The starting design is a 113-residue nanobody with no settled placement on its target, a TrkA domain protein from Actinocatenispora sera (the sequence may cover just one domain). Every structure and binding effect here is computed by a model, and none has been measured.

Target: MHTTRTTVLGVGALYDCQTRDGHHLRVVSEHRGARQLILYAASDRHDAPEKLTVRLAADEADQLADLLRSGSLPDRVAALERRLAALASAERHT

Starting nanobody: QVQLQESGGGLVQAGGSLRLSCAASGNTSSINIIGWYRQAPGKEREFVAAIDWYGDTFYADSVKGRFTISRDNAKNTVYLQMNSLKPEDTAVYYCASDDGSYWGQGTQVTVSS

Predicted structure:
């Protein structure tokens, strides 16, 4: 995926993503952690192509990121169990 | 390599309207977004509105519902329609590209009470 970052003073960062299949999506990362997700319709050369905009609170964006991450359920559970065991060991040594 | 020129400023009574223009020239295909910023005497420069080549718009809370940003790609020109003007809108208005790499010279807007 090809990604271009643009800083907009007073707003935040814009990330324009081009998928291998030619789809365009944008992520607006606002200074305080909210995100906008913008999906652009495949269109002719228009000044304002059709789009769908969704605004996510910071925690909603984290939840969506978790859903997009690949990995089998058993492998993700095993990784969590390893992290819990590491945290328990760190507590005993502090 | 990009030049930005503002026009349309002036003196207007409170409640009036003005339309600012930002004409872009030079290597304009490299510009992703054009924004309007303003600076009042003794104050820091502040964000007003921005528009990209896809037509996505961004506004400061202080101008939402009163100002409308638009773009004519054929003319490489961005417009700021300012309605219901207030004395606190008095400032020099600048257009700028992307992250502030290119700035215009500014146009004075004065709103009298």

Residues are numbered sequentially along each chain, not by an antibody scheme. Each variant is built on the incumbent, the best design so far, and compared with it.

## Serine at 100

What does Gly100Ser do in the binder's CDR3, where the glycine has no reliable target contact to lose? The mutation is predicted to be neutral. The nanobody still has no definite pose, and the starting design remains the incumbent.

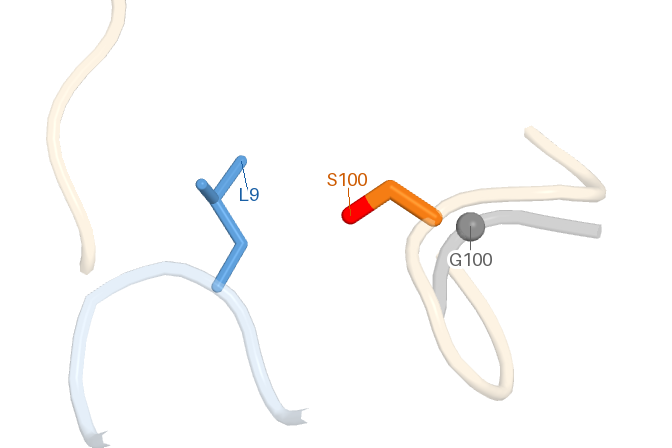
Gly100Ser near target Leu9, with the old side chain in gray, the new one in orange and target residues in blue. Only one of the repeated predictions is pictured each time, with dashes for its possible hydrogen bonds; only those that persist from model to model count as bonds in the text.

## Leucine at 54

CDR2's Tyr54 likewise has no dependable partner, so how does Tyr54Leu fare? It ranks better and becomes the incumbent. Leu54 rests against target Tyr40, and a compact hydrophobic side chain may fit beside that ring more easily than a second tyrosine does.

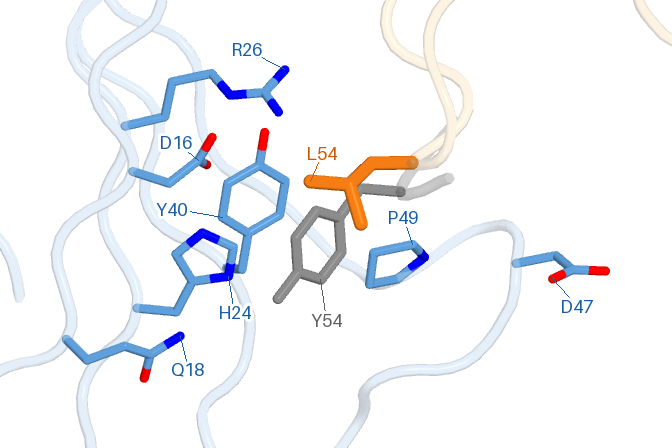
Tyr54Leu, with target residues including His24, Arg26, Tyr40 and Pro49.

## Serine at 52

Binder Asp52 forms a salt bridge with target Arg26. What happens with Asp52Ser? The change is predicted to be deleterious. The pose becomes uncertain again, suggesting that the charge pair helps hold CDR2 in place.

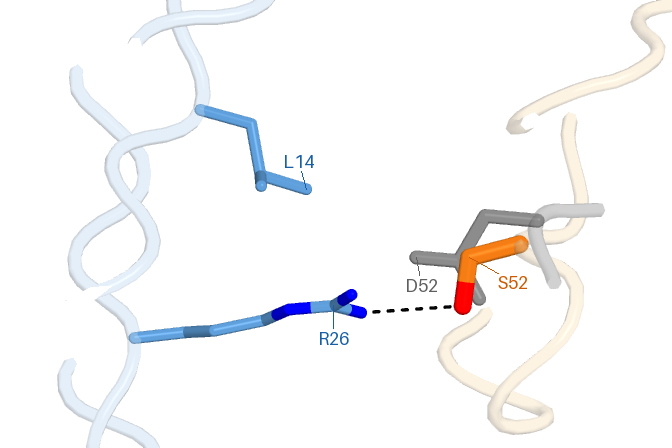
Asp52Ser beside target Leu14 and Arg26.

## Asparagine at 98

Does Asp98Asn matter, when this CDR3 aspartate makes no lasting contact with the target? It is predicted to be beneficial and is carried forward. Asn98 hydrogen-bonds to the backbone of target Thr7, lies against Val8 and pairs backbone to backbone with Leu9. A neutral amide probably suits this uncharged stretch because it is easier to bury than a carboxylate and can donate hydrogen bonds.

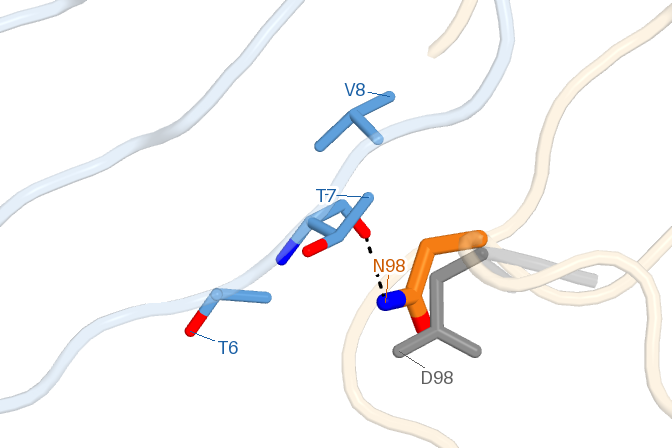
Asp98Asn alongside target Thr6, Thr7 and Val8.

## Tryptophan at 54

Binder Leu54 leans on target Tyr40. How does the larger side chain of Leu54Trp compare? This variant ranks worse. Trp54 touches target His24 and Pro49 instead of Tyr40, so the indole may be too bulky for the spot leucine occupies.

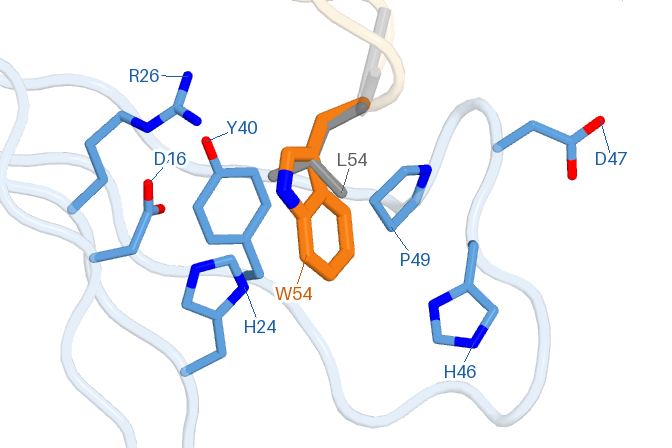
Leu54Trp among target residues including His24, Tyr40 and Pro49.

## Serine at 56

Binder Asp56 makes salt bridges to target Arg26 and Lys51, hydrogen-bonds to Tyr40, and sits against Tyr40 and Lys51. What follows from Asp56Ser? The predicted effect is deleterious. Ser56 manages only a hydrogen bond to Lys51, presumably because a short, neutral side chain cannot bridge the basic residues.

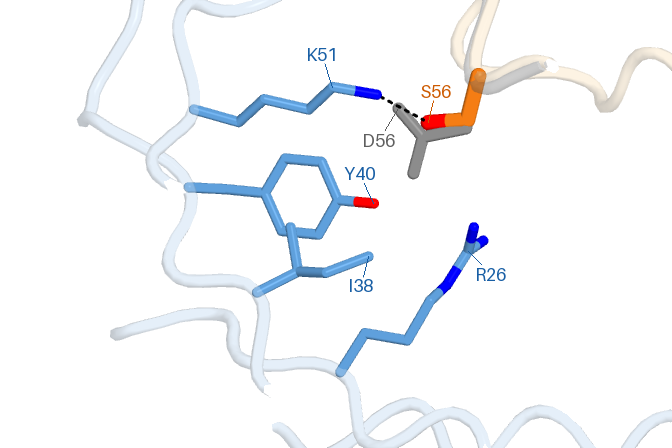
Asp56Ser with target Arg26, Ile38, Tyr40 and Lys51.

## Position 52 with Asn98 present

Does Asp52Ser behave differently now that the incumbent carries Asn98, with Asp52 still paired to target Arg26? Again it ranks worse. This time the pose holds, and Ser52 hydrogen-bonds to Arg26. Binder Leu54, Gly55 and Asp56 pick up contacts with target Arg26, Lys51 and Ile38 respectively, while Asp56 stops packing against Lys51. These adjustments apparently cannot repay the lost charge.

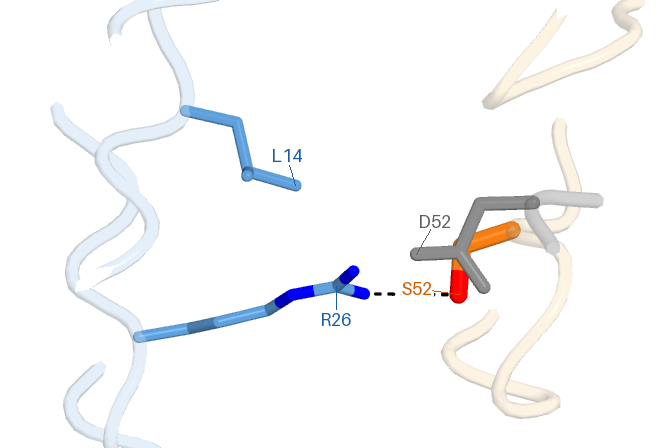
Asp52Ser in the Asn98 background, near target Leu14 and Arg26.

## Arginine at 100

Binder Gly100 now just grazes target Leu9. What comes of Gly100Arg? It is predicted to be deleterious. Arg100 does lie against Leu9, but binder Tyr37 loses both its packing and its hydrogen bond there, and Asn98 lets go of target Val8. The long side chain seems to displace more useful contacts.

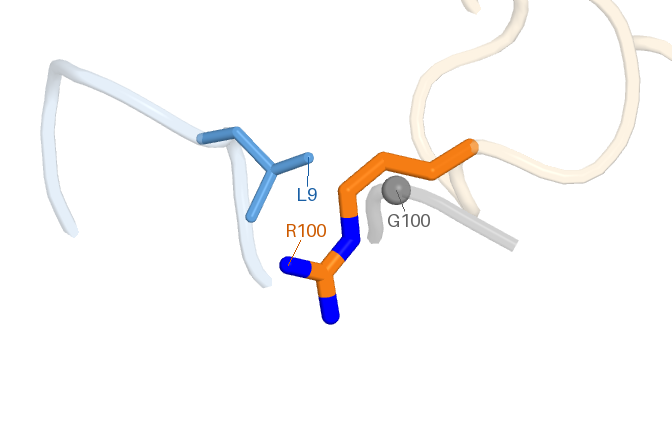
Gly100Arg next to target Leu9.

## Threonine at 52, aspartate at 53

Binder Asp52 holds its salt bridge to target Arg26, while Trp53 only brushes target Thr6, Asp16, Arg26 and Asp47. How does Asp52Thr/Trp53Asp rank? Far better, and both mutations enter the incumbent.

Asp53 takes over the salt bridge, and Thr52 hydrogen-bonds to the same arginine. Binder Leu54 adds packing with target Arg26 and Pro49, and the Gly55 backbone bonds to Lys51. Some packing is lost, from binder Asp56, Phe58 and Asn98 to target Lys51, Leu14 and Val8 respectively. Unlike Asp52Ser, this pair keeps the negative charge beside Arg26, which may explain the difference, although neither mutation is tested alone.

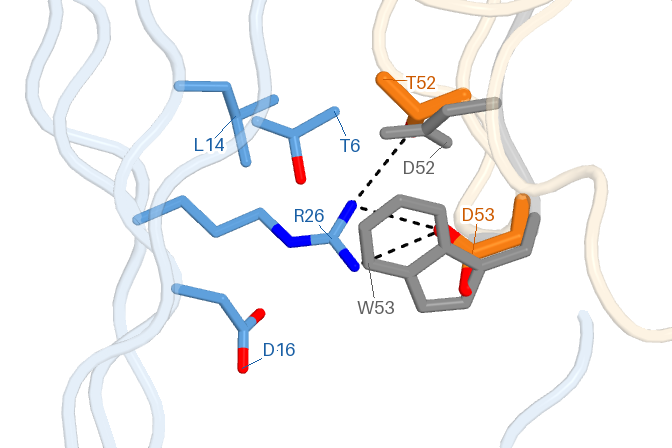
Asp52Thr/Trp53Asp with target Thr6, Leu14, Asp16 and Arg26.

## Glutamine at 98

In this incumbent, Asn98 touches target Thr6 and shares a backbone hydrogen bond with Leu9. Does the extra methylene of Asn98Gln change anything? The prediction is neutral, so asparagine stays. Gln98 makes the same contacts, suggesting that either amide fits.

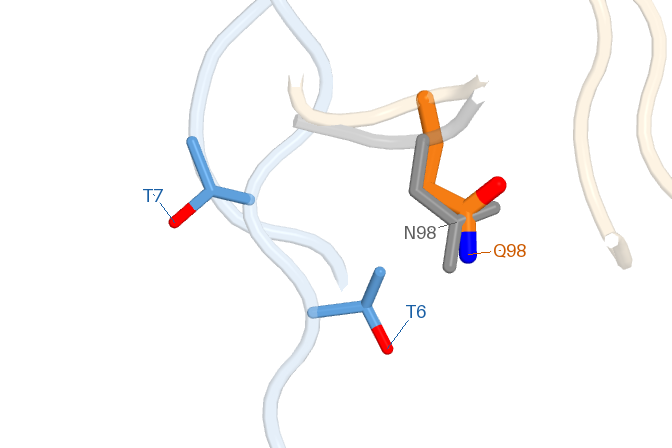
Asn98Gln beside target Thr6 and Thr7.

## Isoleucine at 56, glutamine at 58

Binder Asp56 engages target Arg26, Lys51, Tyr40 and Ile38, and Phe58 covers target Val11, Val28 and Gln36. What does Asp56Ile/Phe58Gln do? It ranks far worse, with no reliable pose left. Putting a hydrocarbon among basic residues and a polar group on a largely hydrophobic patch could each do harm, and their shares cannot be separated.

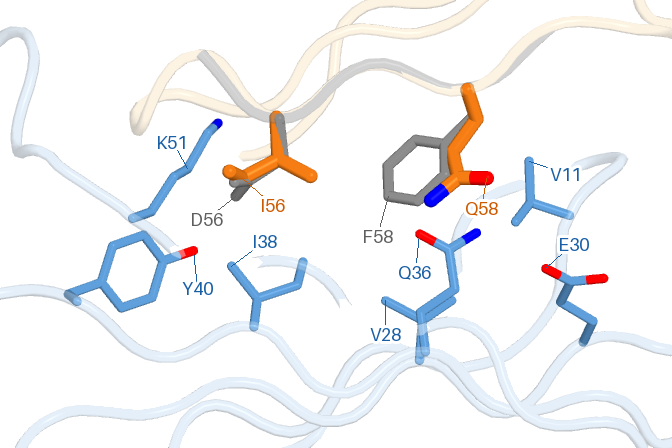
Asp56Ile/Phe58Gln laid onto the earlier design's pose, with target residues including Val11, Val28, Tyr40 and Lys51.

## Tyrosines at 58 and 99

With binder Phe58 on that same patch and Asp99 hardly reaching target Thr7, how does Phe58Tyr/Asp99Tyr fare? It is predicted to be strongly deleterious, and the placement is no longer well defined. A hydroxyl near the valines or a bulky ring in CDR3 might be responsible, but there are no dependable contacts to judge by.

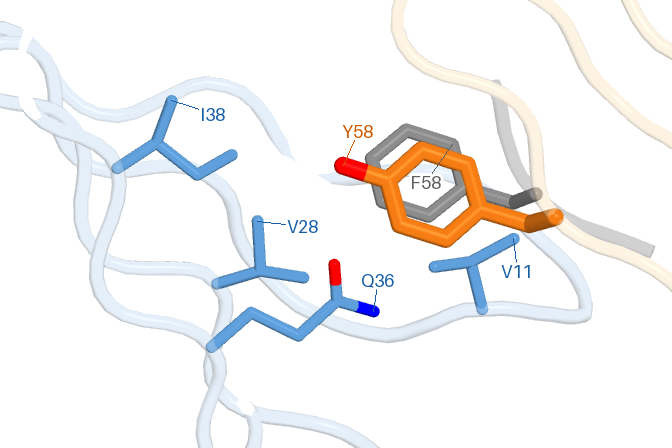
Phe58Tyr with target Val11, Val28, Gln36 and Ile38.

## Glycine at 99

Binder Asp99 has only that faint contact with target Thr7, so what is the effect of Asp99Gly? The variant ranks worse. Gly99 gains a backbone hydrogen bond with Thr7, but Asn98 loses its own with target Leu9. Glycine's flexibility may let the loop slip into a less favorable alignment.

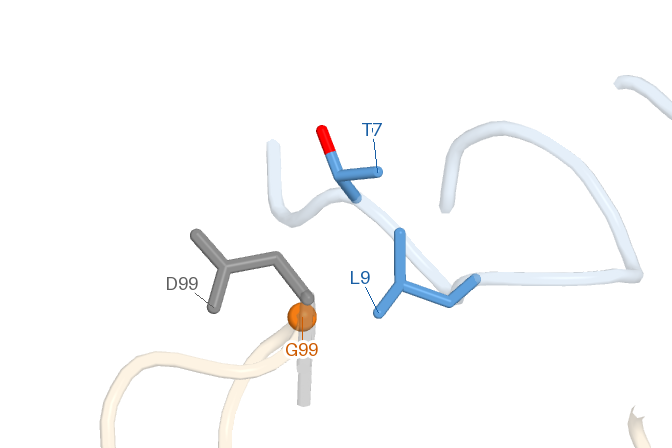
Asp99Gly near target Thr7 and Leu9.

## Alanine at 33, threonine at 99

In CDR1, Ile33 sits against target Val8, while Asp99 still only skims Thr7. Where does Ile33Ala/Asp99Thr land? It is predicted to be beneficial and becomes the incumbent. Ala33 keeps the Val8 contact, and Thr99 lightly touches target Thr6 and Thr7. The gains appear nearby: binder Asn32 meets Thr6, and Asn98 hydrogen-bonds to Thr6 and returns to Val8. Less bulk at 33, less charge at 99, or both may let the loops settle closer.

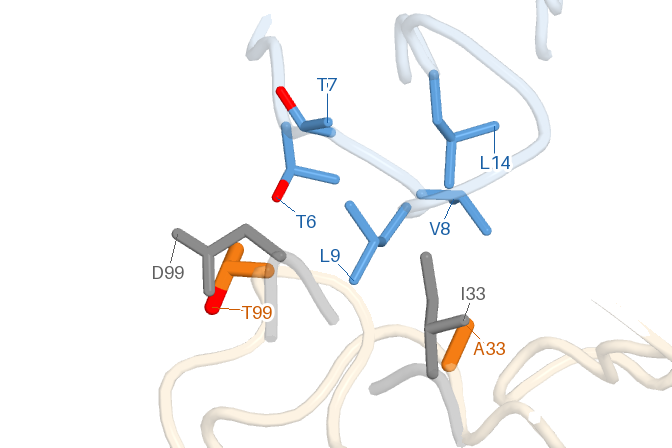
Ile33Ala/Asp99Thr with target residues including Thr6, Thr7, Val8 and Leu9.

## Phenylalanine at 54, serine at 98

Binder Leu54 nestles against target Arg26, Tyr40 and Pro49, and Asn98 contacts the stretch from Thr6 to Leu9. What about Leu54Phe/Asn98Ser? The pair ranks worse. Phe54 keeps leucine's partners and adds target His24. Ser98 retains Val8 and Leu9 but loses the hydrogen bonds to Thr6 and Thr7. Those losses could explain the result, though the ring's bulk may also contribute.

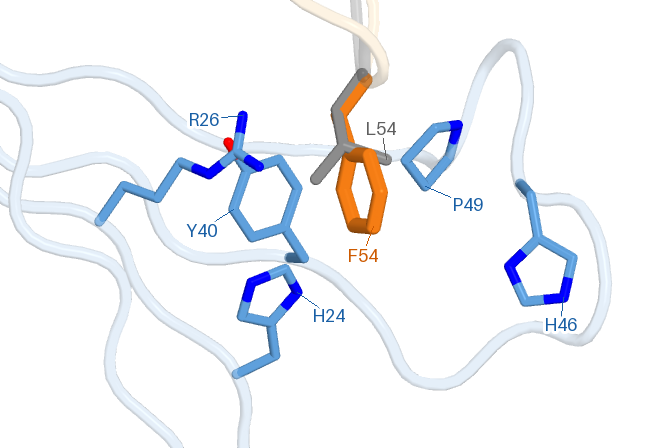
Leu54Phe among target residues including His24, Arg26, Tyr40 and Pro49.

## Leucine at 50

Binder Ala50 is only just in contact with target Val8. How does Ala50Leu turn out? Its predicted effect is deleterious. Leu50 packs against Val8 with no evident loss elsewhere, so the contacts do not explain the outcome.

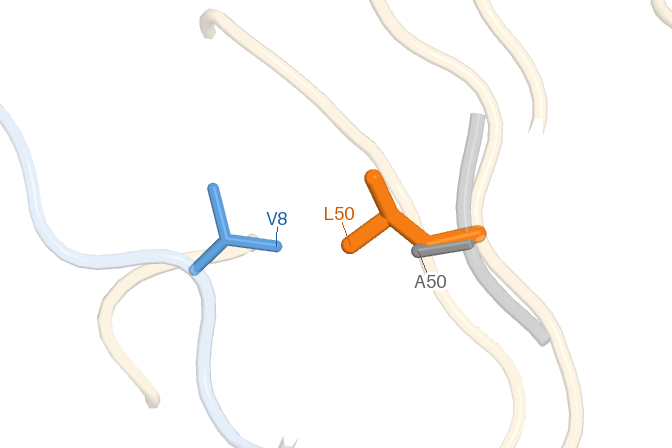
Ala50Leu beside target Val8.

## Isoleucines at 54 and 58

Binder Leu54 still meets target Arg26, Tyr40 and Pro49, and Phe58 spans Val11, Val28 and Gln36. Is Leu54Ile/Phe58Ile any different, given that both positions stay hydrophobic? It ranks far worse. Ile54 misses Pro49 and Ile58 misses Gln36, suggesting that shape and reach matter at one or both positions.

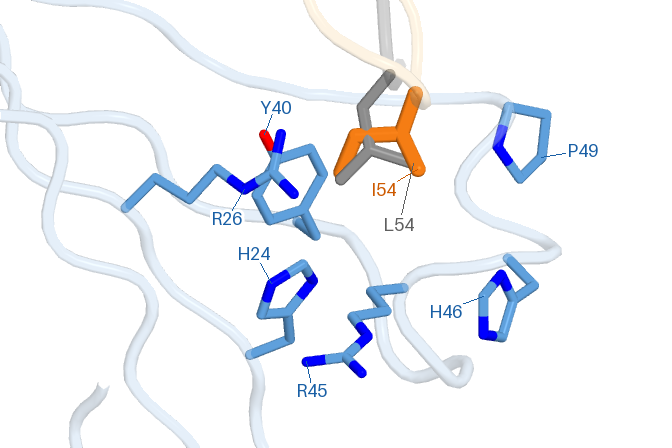
Leu54Ile with target residues including Arg26, Tyr40 and Pro49.

## What the target asks of a binder

The best design overall carries Ile33Ala/Asp52Thr/Trp53Asp/Tyr54Leu/Asp98Asn/Asp99Thr. It ranks far better than the start and has a well-defined predicted interface.

Final nanobody: QVQLQESGGGLVQAGGSLRLSCAASGNTSSINAIGWYRQAPGKEREFVAAITDLGDTFYADSVKGRFTISRDNAKNTVYLQMNSLKPEDTAVYYCASNTGSYWGQGTQVTVSS

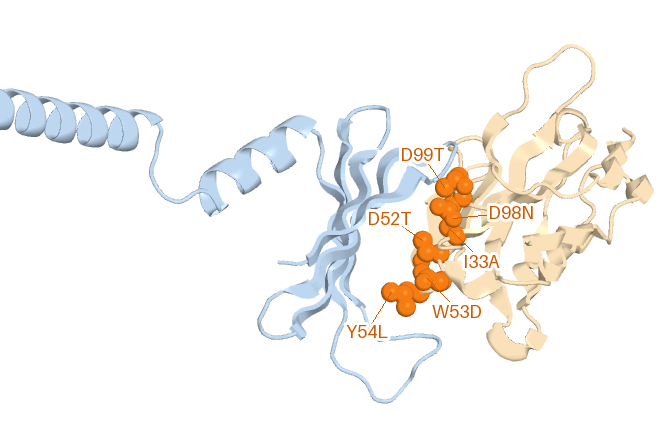
The whole final complex, with the target in pale blue, the binder in pale orange and side chains that differ from the start as orange spheres.

The predictions favor an acidic CDR2 facing target Arg26 and Lys51. Binder Asp53 and Asp56 supply the salt bridges, supported by hydrogen bonds from Thr52 and the Gly55 backbone. Leucine is the preferred residue tried at 54, against target Tyr40 and Pro49. Binder Phe58 covers target Val11, Val28 and Gln36, and every variant replacing it ranks far worse, though each also carries another mutation.

Along target Thr6 to Leu9, the predictions favor a neutral amide at binder position 98, with Ala33 and Thr99 favored as a pair. The binder's framework also takes part, with Tyr37 and Trp103 on target Leu9, and Phe47 on Gly10 and Val11.

The changes predicted to be worth avoiding are removing negative charge near target Arg26 without replacing it, adding bulk with leucine at binder position 50, tryptophan at 54 or arginine at 100, and placing glycine at 99.